Client: My target is phosphopantothenoylcysteine decarboxylase from Neoptera, possibly a single domain of it. How does my 64-residue minibinder sit on it?

Target sequence: MTKRNILIGCTGSVATIKLPLLIQRLRDSNPNLNIKIIVTEHAQHFFATSDIPANVAIYRDADEWSSWSGRGDPVLHIELGKWADLMVLAPLDANSLAKMAQGLCDNLLLCTARAWDFGKPLLFAPAMNTRMWEHPVTGPQIETLVSWGCREIPCVAKTLMCGDTGLGAMAEVDTIVQQVLGCLGEMESRMV

Starting design: QDDSEEDDDNRQLLEIAKRAAERFYERIEEHGGDDDDDYEDYEDILEELEDMIEELEEEMEAQQ

Backbone model:
């Protein structure tokens, strides 16, 4: 079985709480995965490094800054993109979706996505407040990503404490895992 | 055995969510709350975390 390099990007959504579970479920389903994480500044608030297995590297914006200080040093967002066989953005918040759709790349994650080789799968699981999900701009921004070949993992409805139910919650972890494994299976079939 | 794994997952998520909520609560208190746009975002985030914590606690009670 071919070892596969999975790059997980996490943005500033409460759904980032589920990152340790996502890692665990991916590894349980396929022990031949190598996993690396990119987090945005706001995503860092939702977990401690101790929540993540010690052999899973986590990259932050400051790591890109450090890699730029030396002559001839590798550009981190390029090296992460070359390393990855598949990238999954889970959660992809409204702000990062908007920046991606416009081609902005002002942090490590967005630079990695901006330089992504679309011959490889890029999956994204949106996560945002229902009012943001229902905003007229959201659909077109998702369609833009899909037009590039990104694969949407659709959000789900959640019932709030007030009793209201609305779309915008990140897809279940097991759904994300199934989509990632499905893409990996497609890649292996093409190698025949 | 499945109940044990779900309890472990929910317990882990609950611990992480509670730590995050404490972090946001402390930041809101340190700045007095109201005059910075960043702190308005923190209040919304804290509310979402509290909703997640309640949901997890309800799921864990339902499993007993």
């Amino acid at each position: 079985m071919t070892k596969r390099n999975i790059l997980i990007g996490c943005t500033g959504s409460v759904a980032t709480i589920k990152l340790p579970l996502l890692i665990q479920r991916l590894r349980d389903s396929n022990p031949n995965l190598n996993i690396k994480i990119i987090v945005t500044e706001h995503a860092q608030h939702f977990f401690a490094t101790s929540d993540i297995p010690a052999n899973v590297a986590i990259y932050r914006d400051a790591d890109e800054w450090s890699s730029w200080s030396g002559r001839g040093d590798p550009v981190l967002h390029i090296e992460l993109g070359k390393w990855a066989d598949l990238m999954v953005l889970a959660p992809l918040d409204a702000n990062s979706l908007a920046k991606m759709a416009q081609g902005l790349c002002d942090n490590l994650l967005l630079c990695t996505a901006r330089a992504w080789d679309f011959g490889k799968p890029l999956l994204f699981a949106p996560a945002m407040n229902t009012r943001m999900w229902e905003h007229p701009v959201t659909g077109p921004q998702i369609e833009t990503l899909v037009s590039w070949g990104c694969r949407e993992i659709p959000c789900v409805a959640k019932t709030l404490m007030c009793g209201d139910t609305g779309l915008g919650a990140m897809a279940e972890v097991d759904t994300i895992v199934q989509q990632v494994l499905g893409c990996l299976g497609e890649m292996e079939s093409r190698m025949v | 055995q499945d109940d044990s794994e779900e309890d472990d997952d929910n317990r882990q998520l609950l611990e992480i969510a509670k730590r995050a909520a404490e972090r946001f609560y402390e930041r809101i208190e340190e700045h007095g709350g109201d005059d910075d746009d960043d702190y308005e975002d923190y209040e919304d985030i804290l509310e979402e975390l509290e909703d997640m914590i309640e949901e997890l606690e309800e799921e864990m009670e339902a499993q007993q």

Consultant: Every structure and binding effect we discuss is a prediction, with no measurement behind it. The binder lays two helices on the target. From the first, Leu13, Ile16, Ala17, Ala20 and Phe24 cover a largely hydrophobic surface that includes target Ile17, Pro20, Leu21, Phe46 and Phe47. From the second, Ile45, Leu49 and Met52 between them cover target Val14, Ile17 and Phe46. Around this core, binder Asp9, Arg19 and Glu55 form salt bridges with target Arg25, Asp51 and Lys158, respectively. This design is our initial incumbent, the best so far, on which each new design is built and against which it is judged.

Client: What happens with Gln12Asn, Leu13Val and Arg19Lys in the first helix?

Consultant: The design is computed to be unfavorable. Leu13 reaches target Ile17, Lys18 and Leu21, whereas valine reaches only Leu21. Lys19 fails to keep the salt bridge to target Asp51, and Asn12 gives up marginal contacts. Each substitution conserves chemistry but shortens the side chain, so lost reach is a plausible cause.

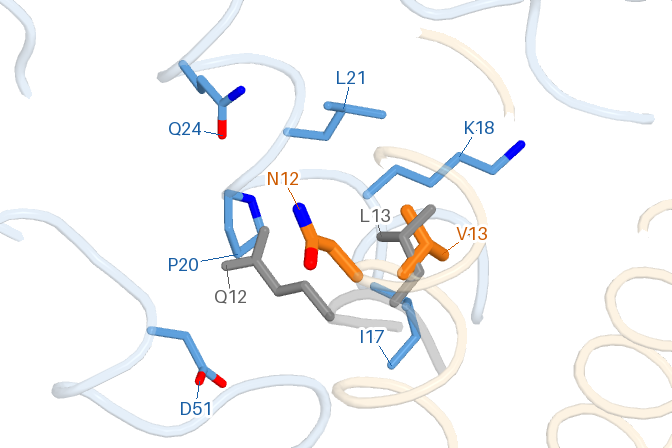
Leu13Val and Gln12Asn near target Ile17, Lys18, Leu21 and Gln24, with old side chains gray, new ones orange and target residues blue. Only one of the repeated predictions is pictured each time, with dashes for its possible hydrogen bonds; the description keeps to bonds found in a majority of the models.

Client: And Arg27Asp, Glu48Leu and Leu49Phe?

Consultant: Together they are computed to be strongly unfavorable, and the binder has no reliable placement. In the incumbent, Arg27 hydrogen-bonds to target His45, Glu48 rests on target Val14, and Leu49 fits among target Val14, Ile17 and Phe46. Phenylalanine may crowd that space, but the three effects cannot be separated.

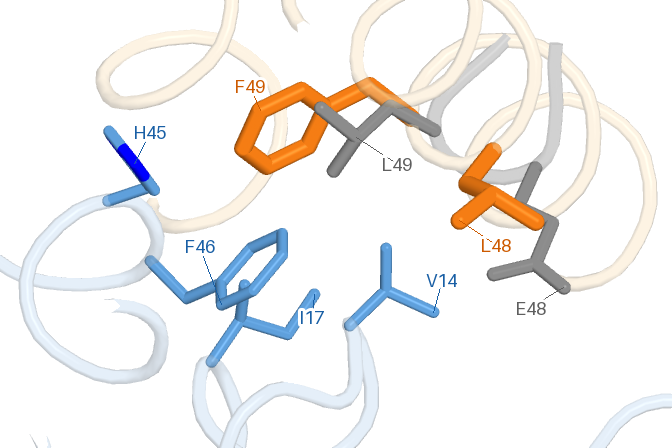
Leu49Phe and Glu48Leu beside target Val14, Ile17, His45 and Phe46.

Client: How about Ala20Leu, Arg27Leu and Glu55Tyr?

Consultant: That combination is computed to be unfavorable. Leu20 extends alanine's contact with target Phe46 to Ile17 and Phe47, but binder Phe24 and Leu49 lose core contacts, as though the larger residue props the interface open. The hydrogen bond to target His45 and the salt bridge to target Lys158 also disappear.

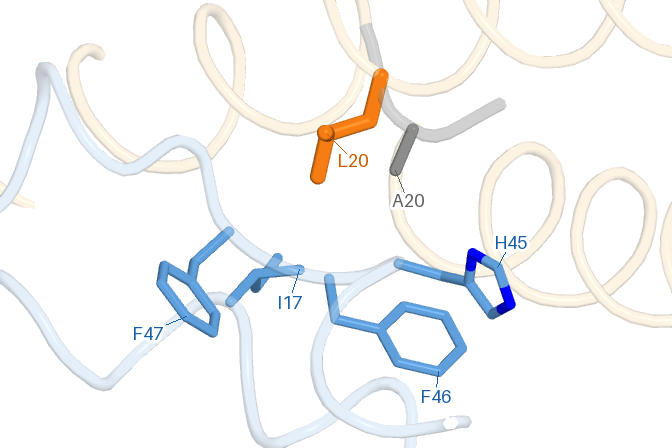
Ala20Leu among target Ile17, His45, Phe46 and Phe47.

Client: What do Ile16Asn, Arg27Tyr and Glu48Lys do?

Consultant: Their joint effect is computed to be unfavorable. Ile16 nestles against target Ile17, Pro20, Phe47 and Asp51, a patch that asparagine only grazes. Tyr27 lies against target His45 without arginine's hydrogen bond, while Lys48 still meets target Val14. A polar residue in the mostly nonpolar patch is one likely cost.

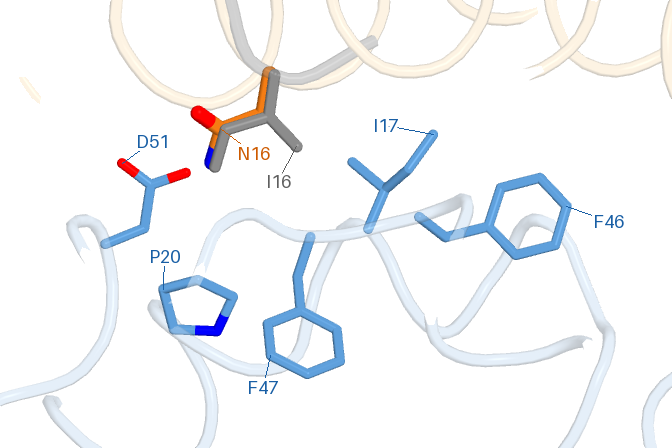
Ile16Asn facing target Ile17, Pro20, Phe47 and Asp51.

Client: Suppose the substitutions are Leu13Tyr, Arg19Leu and Phe24Met.

Consultant: Then the result is computed to be strongly unfavorable, with no trustworthy bound arrangement to inspect. They alter the packing against target Ile17, Lys18 and Leu21, remove the charge that pairs with target Asp51, and take away the ring beside target His45 and Phe46. Which matters most is unresolved.

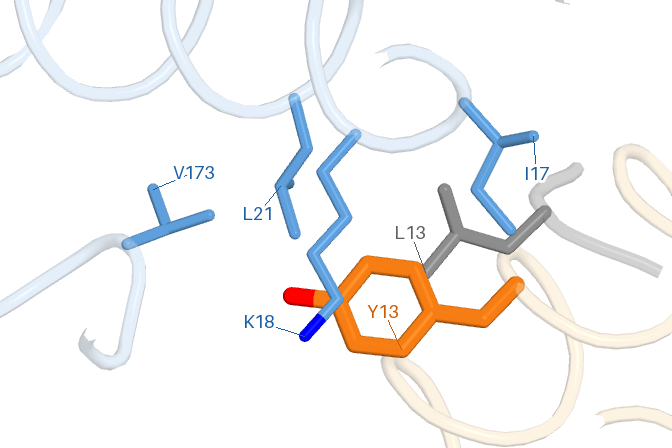
Leu13Tyr with target Ile17, Lys18, Leu21 and Val173.

Client: Where do Asp9Leu, Glu50Asn and Glu55Asp lead?

Consultant: To a design computed to be unfavorable. Leu9 stays against target Leu21 and adds target Gln24, but cannot form aspartate's salt bridge with target Arg25. Neither Asn50 nor Asp55 holds a steady contact, so the pairing with target Lys158 goes too. Losing these charge pairs may outweigh the added packing.

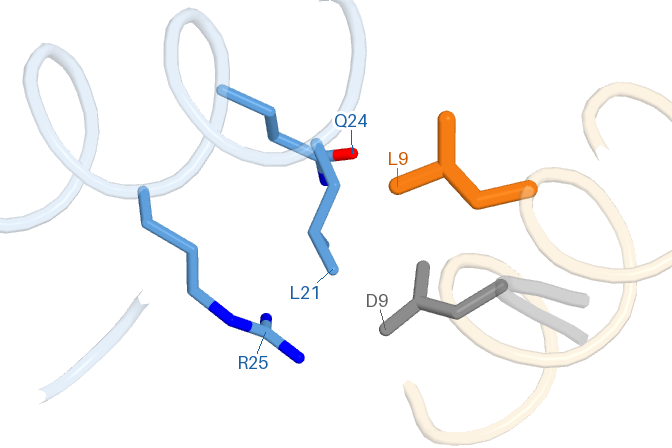
Asp9Leu next to target Leu21, Gln24 and Arg25.

Client: What about Ala20Tyr alone?

Consultant: This single substitution is computed to be strongly unfavorable. Alanine's methyl group sits directly against target Phe46, and with tyrosine no convincing complex emerges. I infer that the helix lies too close to the target here to admit a large ring, which fits the disturbed packing in the Leu20 design.

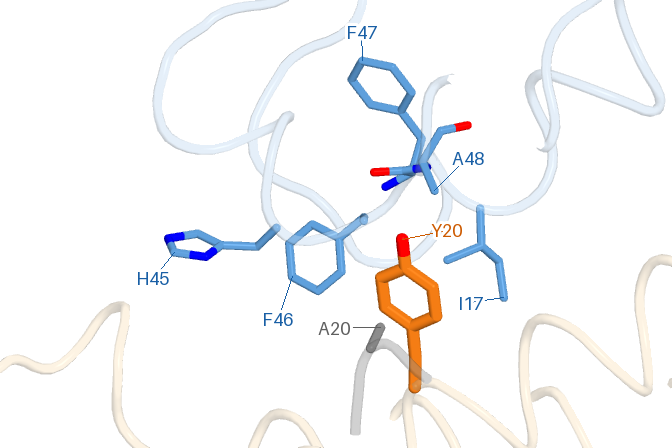
Ala20Tyr amid target Ile17, His45, Phe46, Phe47 and Ala48.

Client: And Glu55Asp by itself?

Consultant: It is computed to be roughly neutral, so the incumbent stays. Here the shorter acid keeps the salt bridge with target Lys158. This substitution alone therefore does not account for the earlier result with Asp9Leu and Glu50Asn.

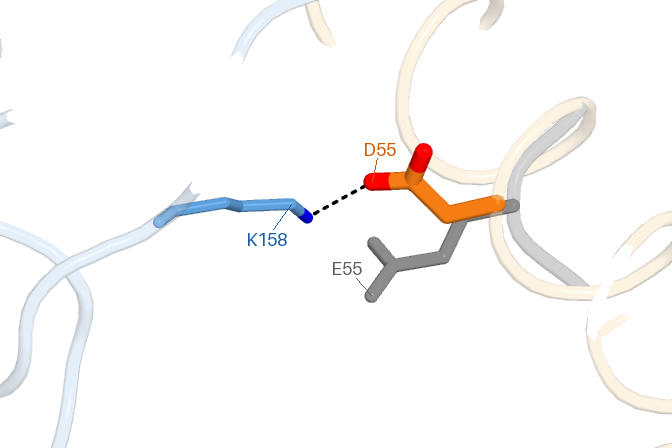
Glu55Asp opposite target Lys158.

Client: What does Arg19Ala do?

Consultant: Its effect is also computed to be about neutral, and it is not carried forward. The salt bridge with target Asp51 vanishes, while binder Tyr42 gains contact with target His42. Either the new contact compensates or the bridge contributes little, as is common when water competes for the charges.

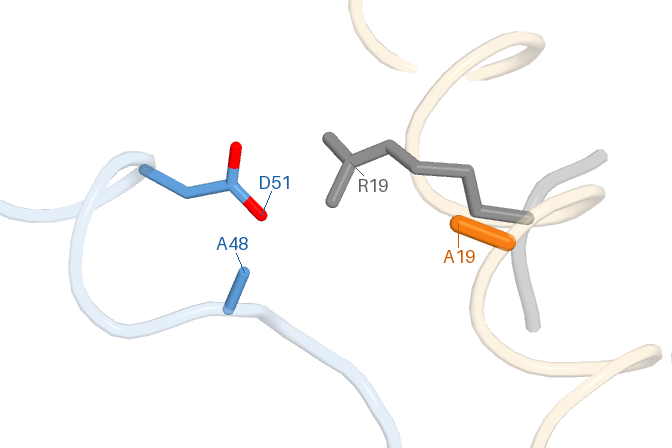
Arg19Ala near target Ala48 and Asp51.

Client: In the second helix, how do Ile45Gln, Glu50Gly and Glu54Trp fare?

Consultant: The set is computed to be unfavorable. Gln45 trades packing against target Phe46 for a hydrogen bond to the backbone of target Gly12, and Trp54 spreads from target Met161 onto Leu160. Binder Leu49 loses target Ile17. The gains may not repay the lost core packing, and glycine also tends to destabilize helices.

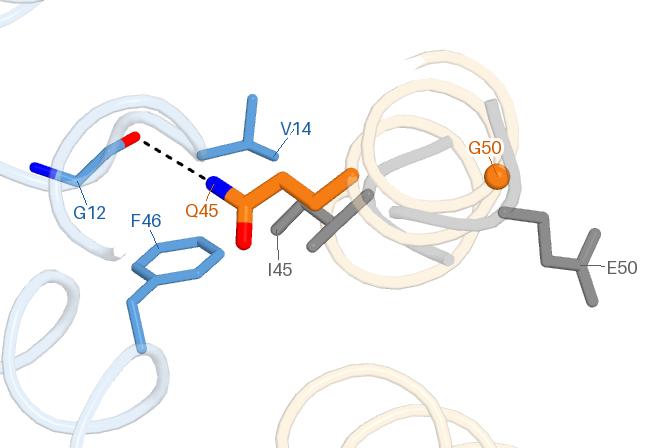
Ile45Gln and Glu50Gly with target Gly12, Val14 and Phe46.

Client: What is the prediction for Ile16Asp, Arg19Leu and Glu54Ile?

Consultant: They are computed to be unfavorable. Asp16 replaces hydrophobic packing with a negative charge near target Asp51, just as Leu19 removes that residue's positive partner, so repulsion is plausible. Ile54 keeps the contact with target Met161, but binder Leu49 and Met52 both part from target Ile17.

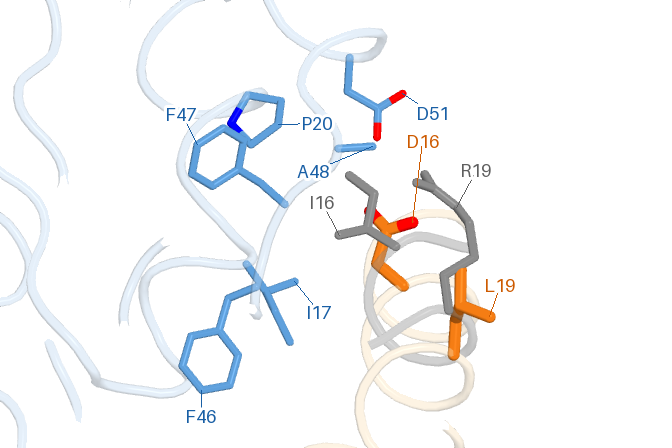
Ile16Asp and Arg19Leu by target Ile17, Pro20, Phe47 and Asp51.

Client: And for Leu13Asn, Leu49Ala and Glu50Arg?

Consultant: That design is computed to be strongly unfavorable, and its position on the target is uncertain. In the incumbent, both leucines meet target Ile17, one from each helix, while Glu50 only brushes target Met161. Stripping hydrophobic surface from both helices is the likeliest explanation, though no substitution is isolated.

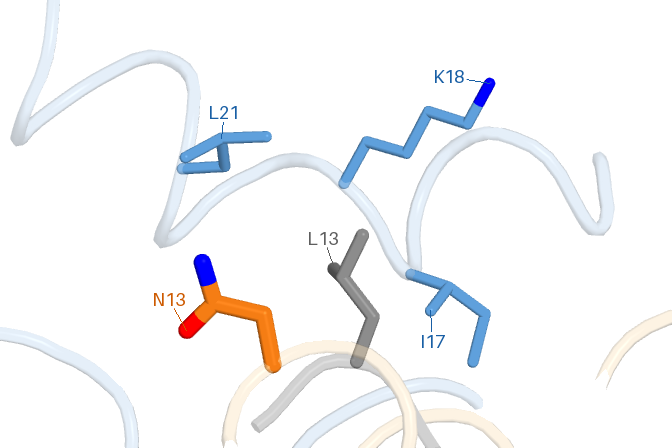
Leu13Asn, overlaid on the incumbent's pose, beside target Ile17, Lys18 and Leu21.

Client: How does Phe24Trp fare?

Consultant: It is computed to be favorable, and this design becomes the incumbent. Tryptophan keeps phenylalanine's contacts with target His45 and Phe46, reaches target His42, and hydrogen-bonds to the His45 backbone. Nearby, binder Arg23 gains a hydrogen bond to target His45, and binder Arg27 a salt bridge to target Glu41. The broader ring with its NH donor seems to suit this partly polar patch, even though binder Leu13 and Leu49 lose touch with target Ile17.

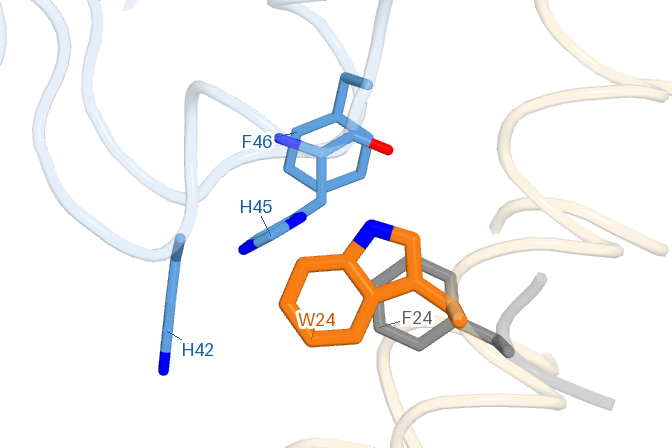
Phe24Trp against target His42, His45 and Phe46.

Client: With Trp24 in place, what about Asp41Glu, Asp51Glu and Met52Thr in the binder?

Consultant: The trio is computed to be favorable, and all three join the incumbent. Binder Glu41 hydrogen-bonds to target His42, where aspartate has no steady contact, and binder Glu51 settles against target Met161. Thr52 only skims target Val14 and Ile17, which methionine covers, but binder Leu13 regains Ile17. The longer acids may help through reach, although the credit belongs to the set.

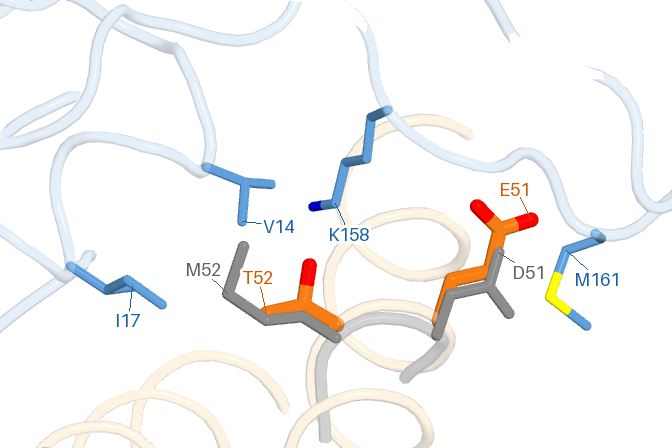
Met52Thr and Asp51Glu near target Val14, Ile17, Lys158 and Met161.

Client: What follows from Ala20Ile, Glu41Lys and Leu49Tyr on that binder?

Consultant: The outcome is computed to be strongly unfavorable. Position 20 shifts from target Phe46 to Phe47 and Ala48, Lys41 lacks the hydrogen bond to target His42, and Tyr49 leaves target Val14 while bonding to the backbone of target His45. Binder Trp24 loses target His42 and Phe46, suggesting that extra bulk in the core disturbs its fit.

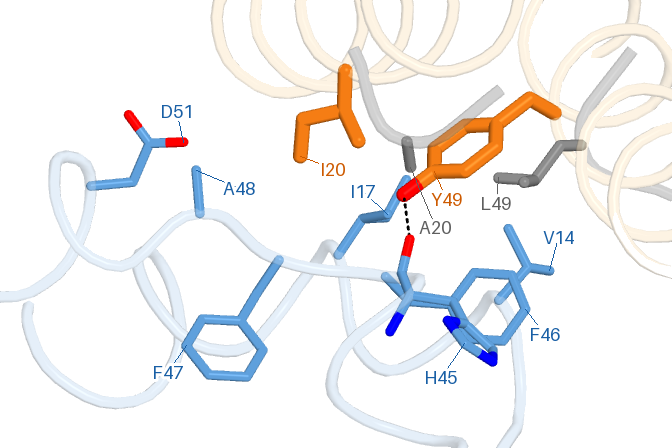
Leu49Tyr and Ala20Ile among target Val14, Ile17, His45, Phe46 and Phe47.

Client: How does Arg27Phe compare with the incumbent?

Consultant: It is computed to be unfavorable. Arginine pairs with target Glu41 and lies along target His45, whereas phenylalanine has no charge and scarcely reaches that histidine. The hydrogen bonds from binder Trp24 and binder Glu41 disappear as well, so Arg27 appears to support the surrounding polar network.

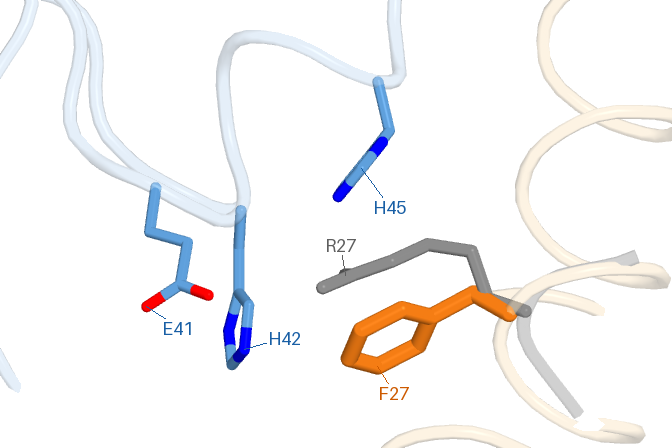
Arg27Phe beside target Glu41, His42 and His45.

Client: And Ile45Leu?

Consultant: The swap is computed to be unfavorable. Leucine retains target Phe46 and adds target His42, and binder Thr52 gains target Val14. However, binder Arg23 and Glu48 lose their packing against target His45 and Val14, respectively. These mixed changes do not clearly explain the result.

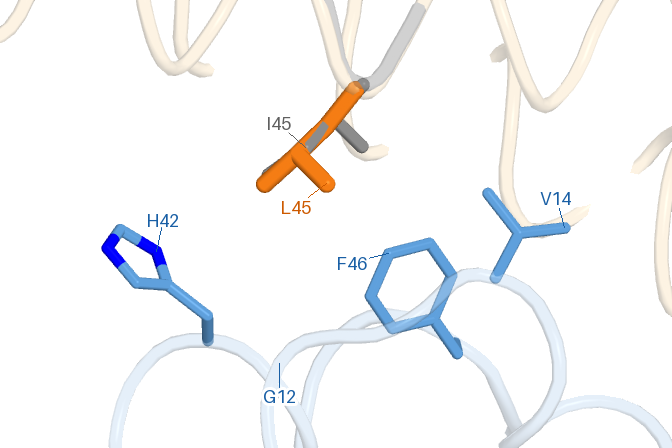
Ile45Leu with target Gly12, Val14, His42 and Phe46.

Client: What happens with Ile16Trp?

Consultant: Tryptophan here is computed to be unfavorable. It touches target Pro20 and Leu21 and hydrogen-bonds to target Asp51, but abandons isoleucine's contacts with target Ile17 and Phe47. Binder Leu13 also loses target Ile17, and binder Arg19 its salt bridge. The ring probably cannot sit where the compact isoleucine does.

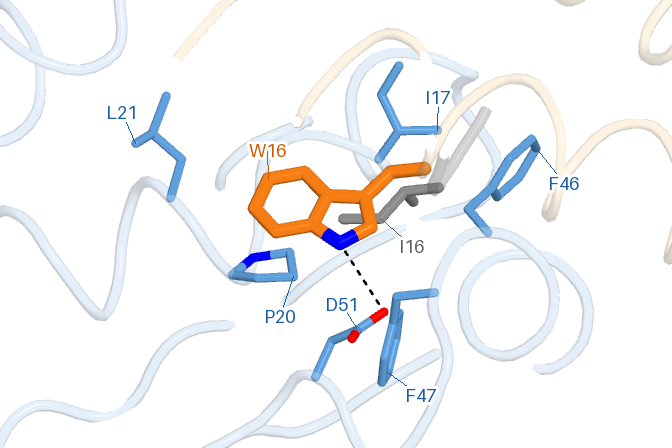
Ile16Trp facing target Ile17, Pro20, Leu21, Phe47 and Asp51.

Client: Which design is best overall?

Consultant: The one carrying Phe24Trp, Asp41Glu, Asp51Glu and Met52Thr. Relative to the start it is computed to be strongly favorable, and its interface is predicted with confidence.

Final design: QDDSEEDDDNRQLLEIAKRAAERWYERIEEHGGDDDDDYEEYEDILEELEETIEELEEEMEAQQ

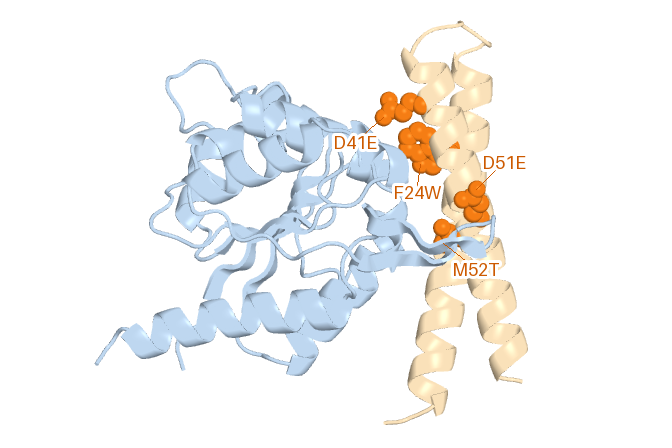
The whole final complex, with the target pale blue, the binder pale orange and side chains that differ from the start as orange spheres.

Client: So what does this target want from a binder?

Consultant: The predictions favor a closely fitted hydrophobic core over target Val14, Ile17, Phe46 and Phe47. In the binder, that means aliphatic Leu13, Ile16, Ile45 and Leu49 around a small Ala20, though the evidence for the two leucines comes only from combined substitutions. Beside target His42 and His45, they favor tryptophan at position 24, offering both packing and a hydrogen bond, with Arg27 pairing with target Glu41. Binder Glu41, Glu51 and Thr52 are favored as a group.

At the rim, the best design keeps Asp9 opposite target Arg25, while the starting binder tolerates either acid at position 55 and alanine at 19. The predictions argue against bulk at binder position 20, tryptophan at 16, phenylalanine at 27 and leucine at 45. Less directly, they discourage polar residues at 13 and 16 and aromatic rings at 49. A new contact is best judged alongside whatever its neighbors lose.